# Mutating a minibinder against a Bradyrhizobium PepSY domain-containing protein

Target sequence: MRVTAVAMLISTAASAATVAREDDRERRDAVRRAVEAGDVLPLSQILPRLRGRVAGDVTGIDVERQRGRWRYEFRVIGRDGRVREVYVDARSGEIERIEEK

Starting minibinder: QSSSESVRREIQNQVELFADLEPAFRRLNRRLKRLKKQGKKAKKKVKRAKRQRRYMLKLFQLMLDEYMVAVRRL

Predicted structure:
Amino acid sequence: MRVTAVAMLISTAASAATVAREDDRERRDAVRRAVEAGDVLPLSQILPRLRGRVAGDVTGIDVERQRGRWRYEFRVIGRDGRVREVYVDARSGEIERIEEK
Amino acid sequence: QSSSESVRREIQNQVELFADLEPAFRRLNRRLKRLKKQGKKAKKKVKRAKRQRRYMLKLFQLMLDEYMVAVRRL
């Protein structure tokens, strides 16, 4: 385990937390609880699967709850410069849709 | 393998994943700085880069949440 990477993760994410919007915090907390309950797969399991299936750099995420289901929405930038949104069912980890932007 | 070993492996995977993603965040931050220096000509590009930065920060926040949960299980 690299100490430098851990320090960077902590400092980067902590900076984001100090400026986070109230509704973003509520949604984030709800997702965390869902992961702890086993209802949603953690990013540590989903991101490697996604990176093996979709070419490009994962450069962002949004999280939505729709009709009682959690969905991860990843932004992936390909080598061609195109931005794709990849919708992933958070419970199964399956890619539901890929949308060009 | 033991419960403790499984948790340590999960933490290692999380750290490696962040290390893989962090260079893209740094490139985005440098791009945003360059765009801001261009003034009004780059206004739309600045907006898009700021939005992209916010999405990456959300990703890192969720990764930190998972890291903290895993650490508490040690």

The target, a PepSY domain-containing protein from Bradyrhizobium, offered a site made of helices and a strand running from D57 to V63. The binder's helix 1 lay against target M8, L9, L47 and R51, while helix 2 ran along the strand and reached target A16, R28 and L43. Every structure and outcome here was computed, and none was measured. Each trial mutated the best binder so far, called the parent sequence, and was compared with it.

## Trial 1: Q52M + Q61S

Should the binder carry Q52M + Q61S, its affinity was predicted to fall. On helix 2, methionine traded the hydrogen bonds of Q52 to target T59 for packing on target I77. The short serine still touched target R28 but lost the packing and backbone hydrogen bond at target A16. Either loss could have mattered.

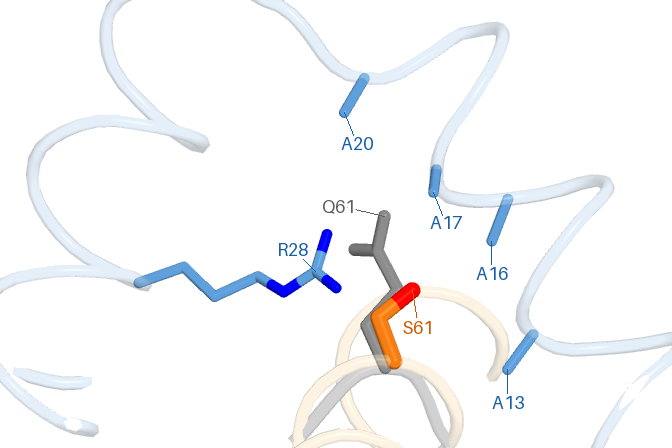
Q61S near target A16 and R28, with the old side chain gray, the new one orange and target residues blue. Dashes in these pictures mark polar contacts in a single prediction; the text counts only contacts that most of the models share.

## Trial 2: Q12L + Y55F

In the event of Q12L + Y55F, predicted affinity stayed about level. Leucine on helix 1 touched target M1, as glutamine had. Phenylalanine on helix 2 still rested on target R75, although its backbone hydrogen bond to target I61 disappeared. Neither lost polar group seemed essential, and the parent sequence was retained.

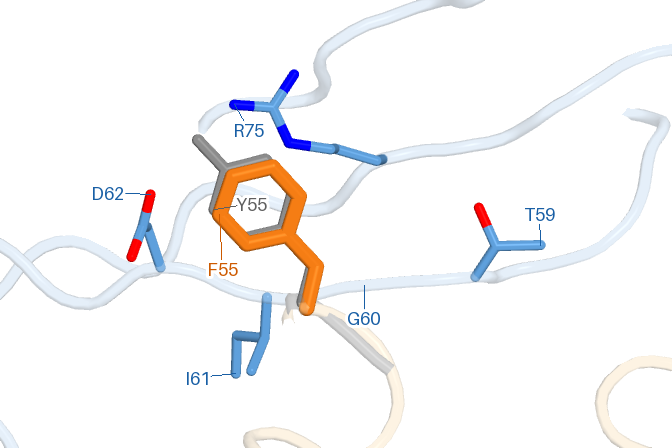
Y55F beside target I61, D62 and R75.

## Trial 3: D20E + L59Y

D20E + L59Y left the modelled hold on the target far looser, with no reliable placement for the binder. D20 had formed a salt bridge with target R51, and L59 had touched target I61. Glutamate preserves the charge, so crowding by tyrosine was a plausible cause, though the pair did not isolate it.

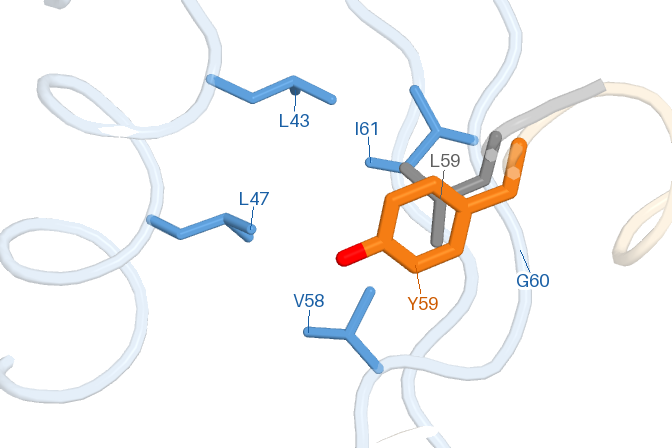
L59Y near target L43, V58 and I61.

## Trial 4: Q14S + Y55F

Carrying Q14S + Y55F, the computed complex appeared about as stable as before, and neither mutation was kept. Position 14 only grazed target S44 with either side chain. F55 kept its backbone bond to target I61 and lay against target D62 and R75, again suggesting that the tyrosine hydroxyl was dispensable.

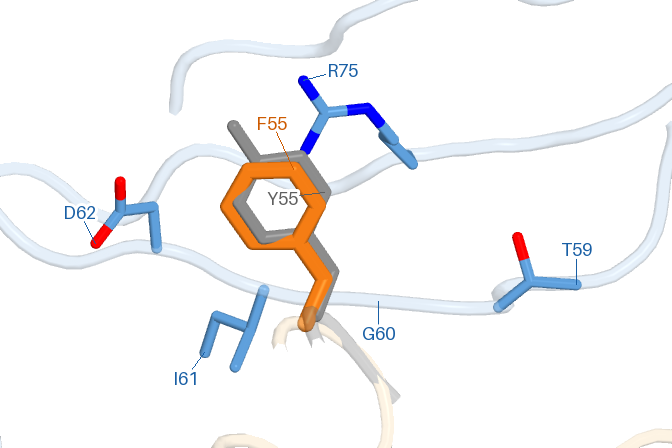
Y55F with target T59 to D62 and R75.

## Trial 5: L17N + F18Q

If L17N + F18Q was introduced, the prediction was severe impairment, and the binder's position became uncertain. On helix 1, L17 had covered target L47, and F18 target M8 and L9. Amides are costly to remove from water and probably suited these nonpolar partners poorly.

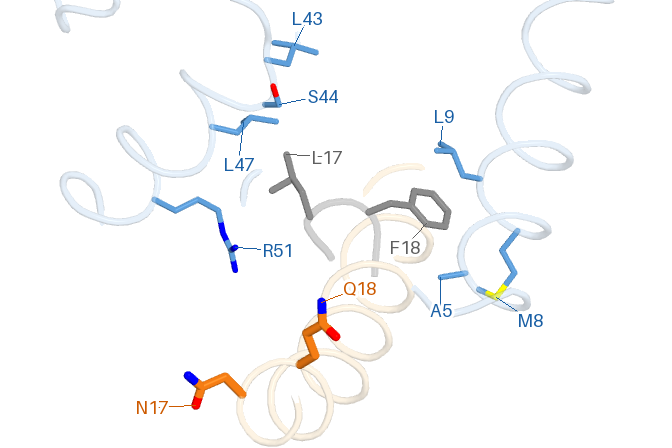
L17N + F18Q laid onto the parent's pose, near target M8, L9 and L47.

## Trial 6: R72K

Should the binder carry R72K, its affinity was expected to hold steady. Neither side chain made a persistent target contact from this late position in helix 2, and both are positive. The arginine stayed.

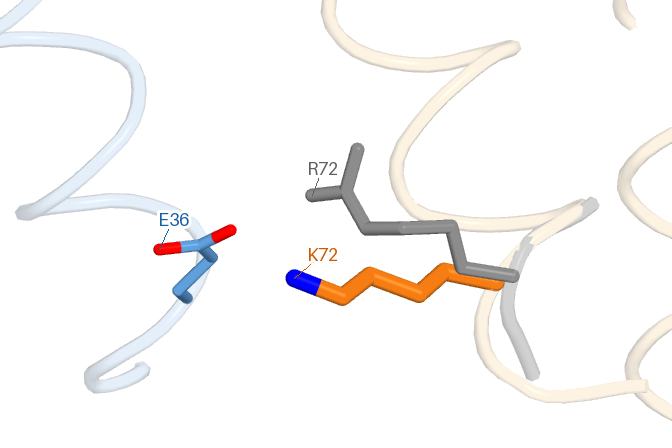
R72K near target E36.

## Trial 7: L17Y + L59R

In the event of L17Y + L59R, predicted affinity decreased sharply, and no dependable complex emerged. The leucines had met target L47 and I61, respectively. A bulky polar ring and a long charged chain may both have fitted badly against such aliphatic residues.

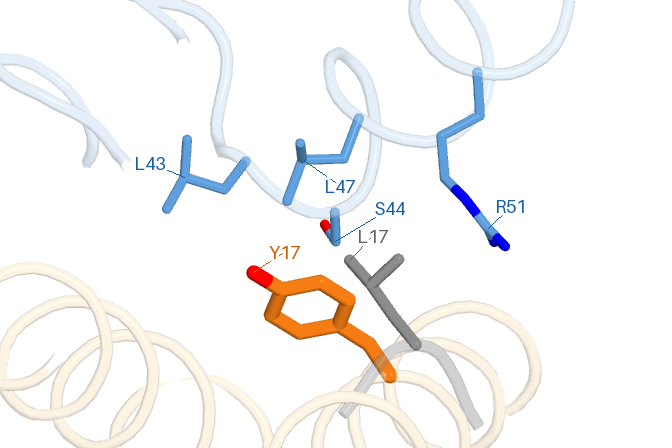
L17Y laid onto the parent's pose, near target L43, L47 and R51.

## Trial 8: Q52E + L62F

Q52E + L62F left the predicted hold far tighter, and this variant became the parent sequence. E52 exchanged hydrogen bonds to target T59 for a salt bridge with target R75. F62 kept target R28 and I61 as neighbours, gave up L43 and reached V31 and V63, apparently filling a hydrophobic recess more fully. Binder M56 also gained a backbone hydrogen bond with target T59. The credit could not be divided between the mutations.

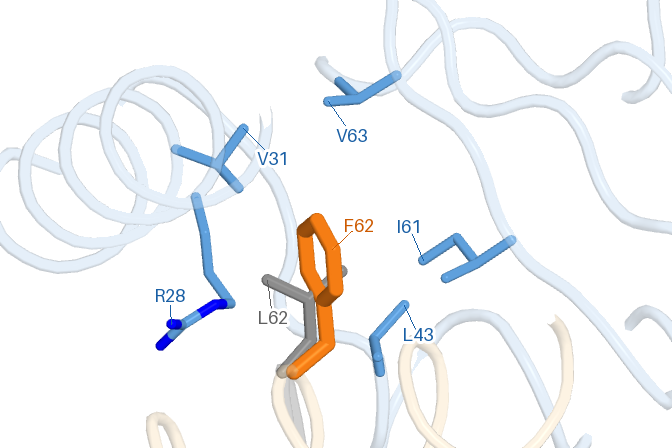
L62F among target R28, V31, L43, I61 and V63.

## Trial 9: A19R + E52D

Carrying A19R + E52D, the modelled complex appeared less stable. A19 on helix 1 had only brushed target R2, whereas arginine lay against target A5. The shorter D52 preserved the salt bridge to target R75. Binder V15 lost touch with target V6, but the contacts gave no clear explanation.

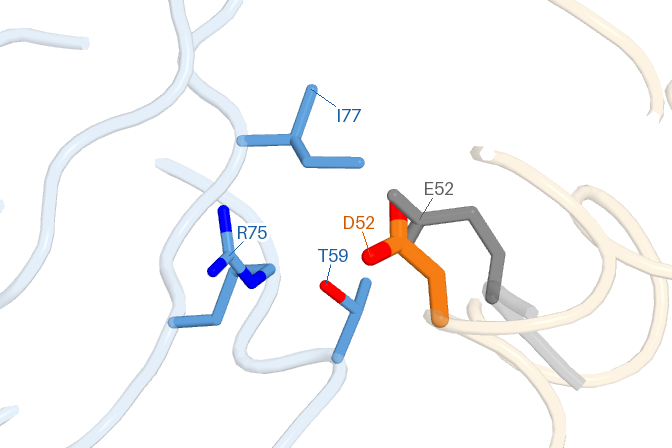
E52D near target T59, R75 and I77.

## Trial 10: F25T

If F25T was introduced, the computed verdict was impairment. The ring on helix 1 had rested on target T12, whereas threonine found no lasting partner. Binder A24, M56 and Q61 also lost contacts, suggesting that the ring helped to seat both helices.

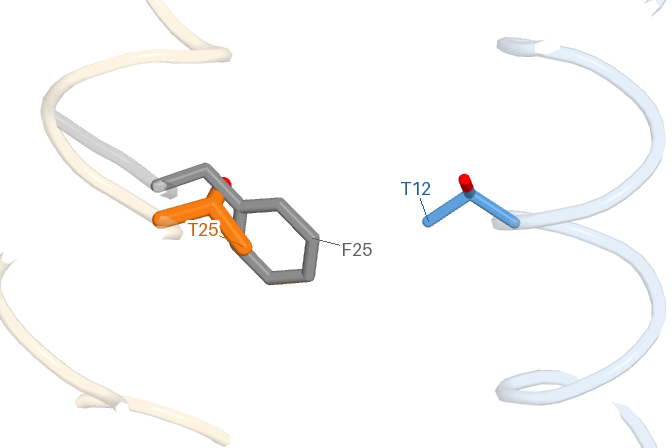
F25T opposite target T12.

## Trial 11: A24I + E52Y

Should the binder carry A24I + E52Y, its affinity was predicted to fall steeply, and it could not be placed with confidence. A24 had sat against target D57, where a branched side chain might not fit. Tyrosine added bulk and removed the charge that had paired with target R75. Either could have been responsible.

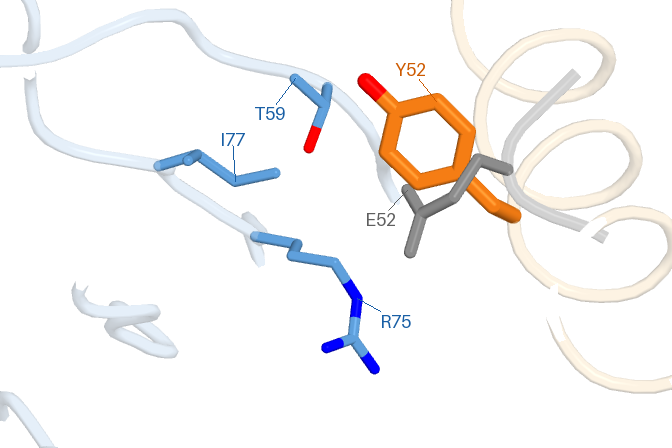
E52Y near target T59, R75 and I77.

## Trial 12: M56L + K58L

In the event of M56L + K58L, expected affinity decreased greatly. L56 still touched target T59 but lost the backbone hydrogen bond. K58 had formed salt bridges with target D24 and D62, whereas leucine merely leaned on D24. A nonpolar group probably served this acidic patch poorly, and a new bridge from binder R54 to target D24 did not compensate.

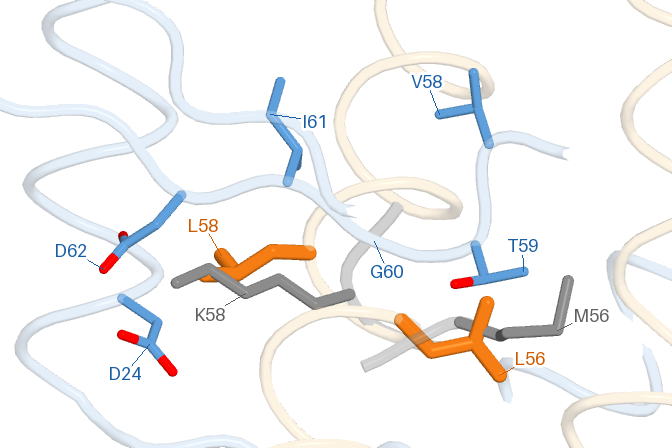
M56L + K58L near target D24, T59 and D62.

## Trial 13: L17F + F60L

L17F + F60L left the modelled hold looser. F17 reached target V58 as well as L47, while position 60 on helix 2 shifted from target T12 to L9. Binder A24 and R27 both lost target D57, suggesting that the redistributed bulk had nudged helix 1 out of place.

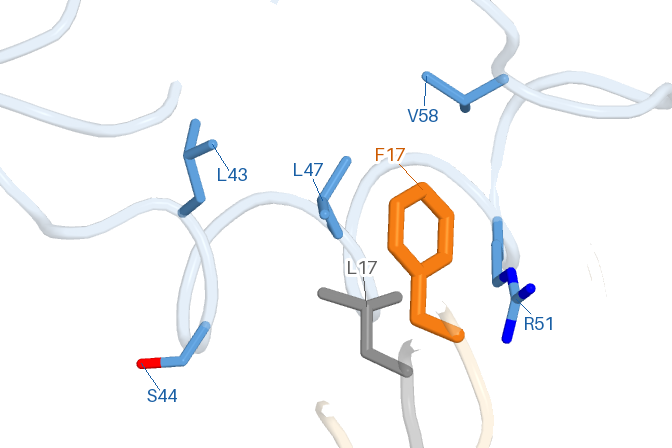
L17F near target L47, R51 and V58.

## Trial 14: E22D + F62H

Carrying E22D + F62H, the predicted complex appeared much less stable and had no trustworthy arrangement. Aspartate shortened a helix 1 side chain that had touched target M8. Histidine put a smaller, polar ring where F62 had met target V31, I61 and V63. That seemed the likelier problem, although it was not tested alone.

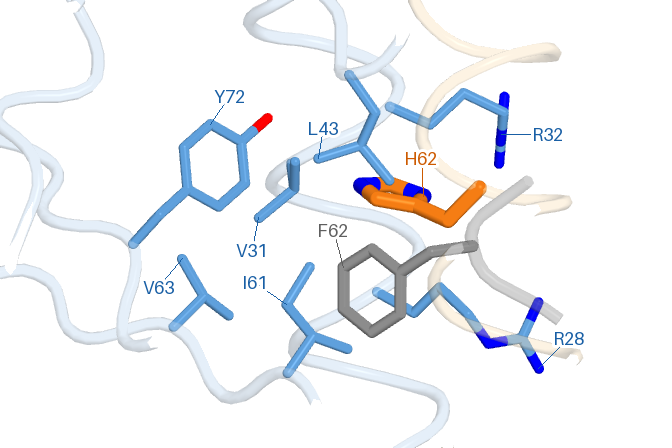
F62H laid onto the parent's pose, among target R28, V31, I61 and V63.

## Trial 15: Y55D + E66Q

If Y55D + E66Q was introduced, the prediction was improvement, and the variant became the parent sequence. D55 replaced ring packing on target R75 with a salt bridge, while binder E52 lost its own bridge to that arginine. Q66 kept the hydrogen bond to the target L43 backbone, gave up target P42 and S44, and gained packing on V35 and a hydrogen bond to Y72. A neutral amide may have suited this partly nonpolar spot, but either mutation could have supplied the gain.

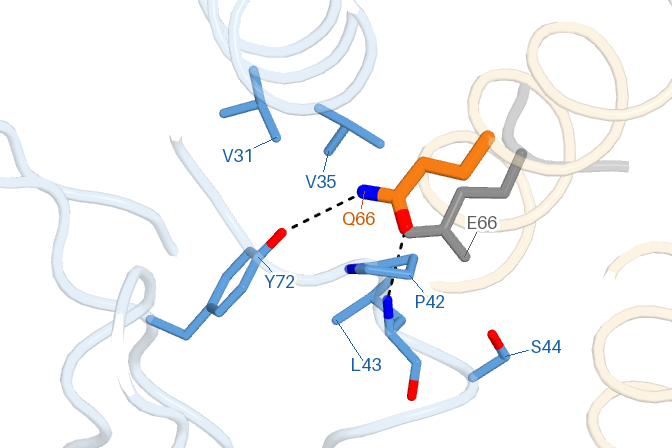
E66Q near target V35, L43 and Y72.

## Trial 16: Q61P

Should the binder carry Q61P, its affinity was predicted to fall sharply. Proline still touched target A16, A17 and R28 but could not make the glutamine's hydrogen bonds to the A16 backbone and R28. Lacking a backbone NH, it probably also strained helix 2, and binder K58 lost its bridge to target D62.

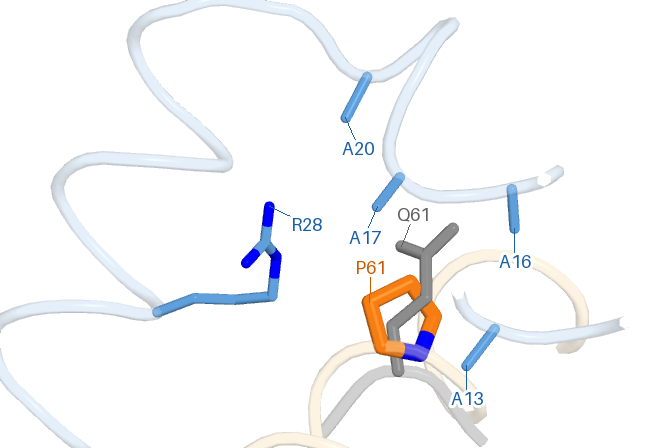
Q61P near target A16, A17 and R28.

## Trial 17: E52T

In the event of E52T, predicted affinity increased, and the mutation was kept. E52, no longer paired with target R75, had only skimmed target T59 and I77. Threonine settled against target T59. With binder D55 now nearby, a compact neutral residue probably served better than an unpaired acid.

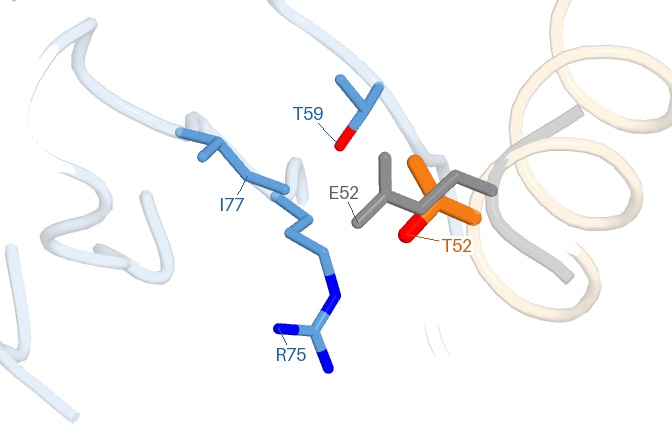
E52T near target T59, R75 and I77.

## What the target wants from a binder

The best design carried Q52T + Y55D + L62F + E66Q. It had a confidently modelled interface and was predicted to bind far better than the starting minibinder.

Final sequence: QSSSESVRREIQNQVELFADLEPAFRRLNRRLKRLKKQGKKAKKKVKRAKRTRRDMLKLFQFMLDQYMVAVRRL

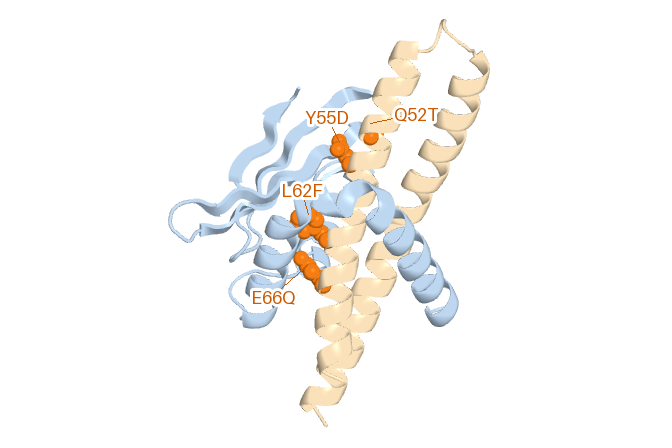
The final complex, with the target pale blue, the binder pale orange and side chains differing from the start as orange spheres.

The predictions favored a hydrophobic centre: binder L17 against target L43 and L47, F18 against target M8 and L9, L59 against target V58 and I61, and F62 against target V31, I61 and V63. They also favored keeping binder F25, although it made no steady contact in the final model.

Around that centre, the favored design matched charges, pairing binder K58 with target D24 and D62, D20 with target R51, R27 with target D57, and D65 with target R28. It had glutamine at binder positions 61 and 66, a backbone hydrogen bond from M56 to target T59, and a compact threonine at 52. The bridge from binder D55 to target R75 did not persist in the final model, so its value remained uncertain.

The predictions disfavored proline at binder position 61 and threonine at 25. On the less direct evidence of paired mutations, they also argued against polar residues at 17, 18, 59 and 62, extra bulk at 17, 24 and 59, and removal of the positive charge at 58.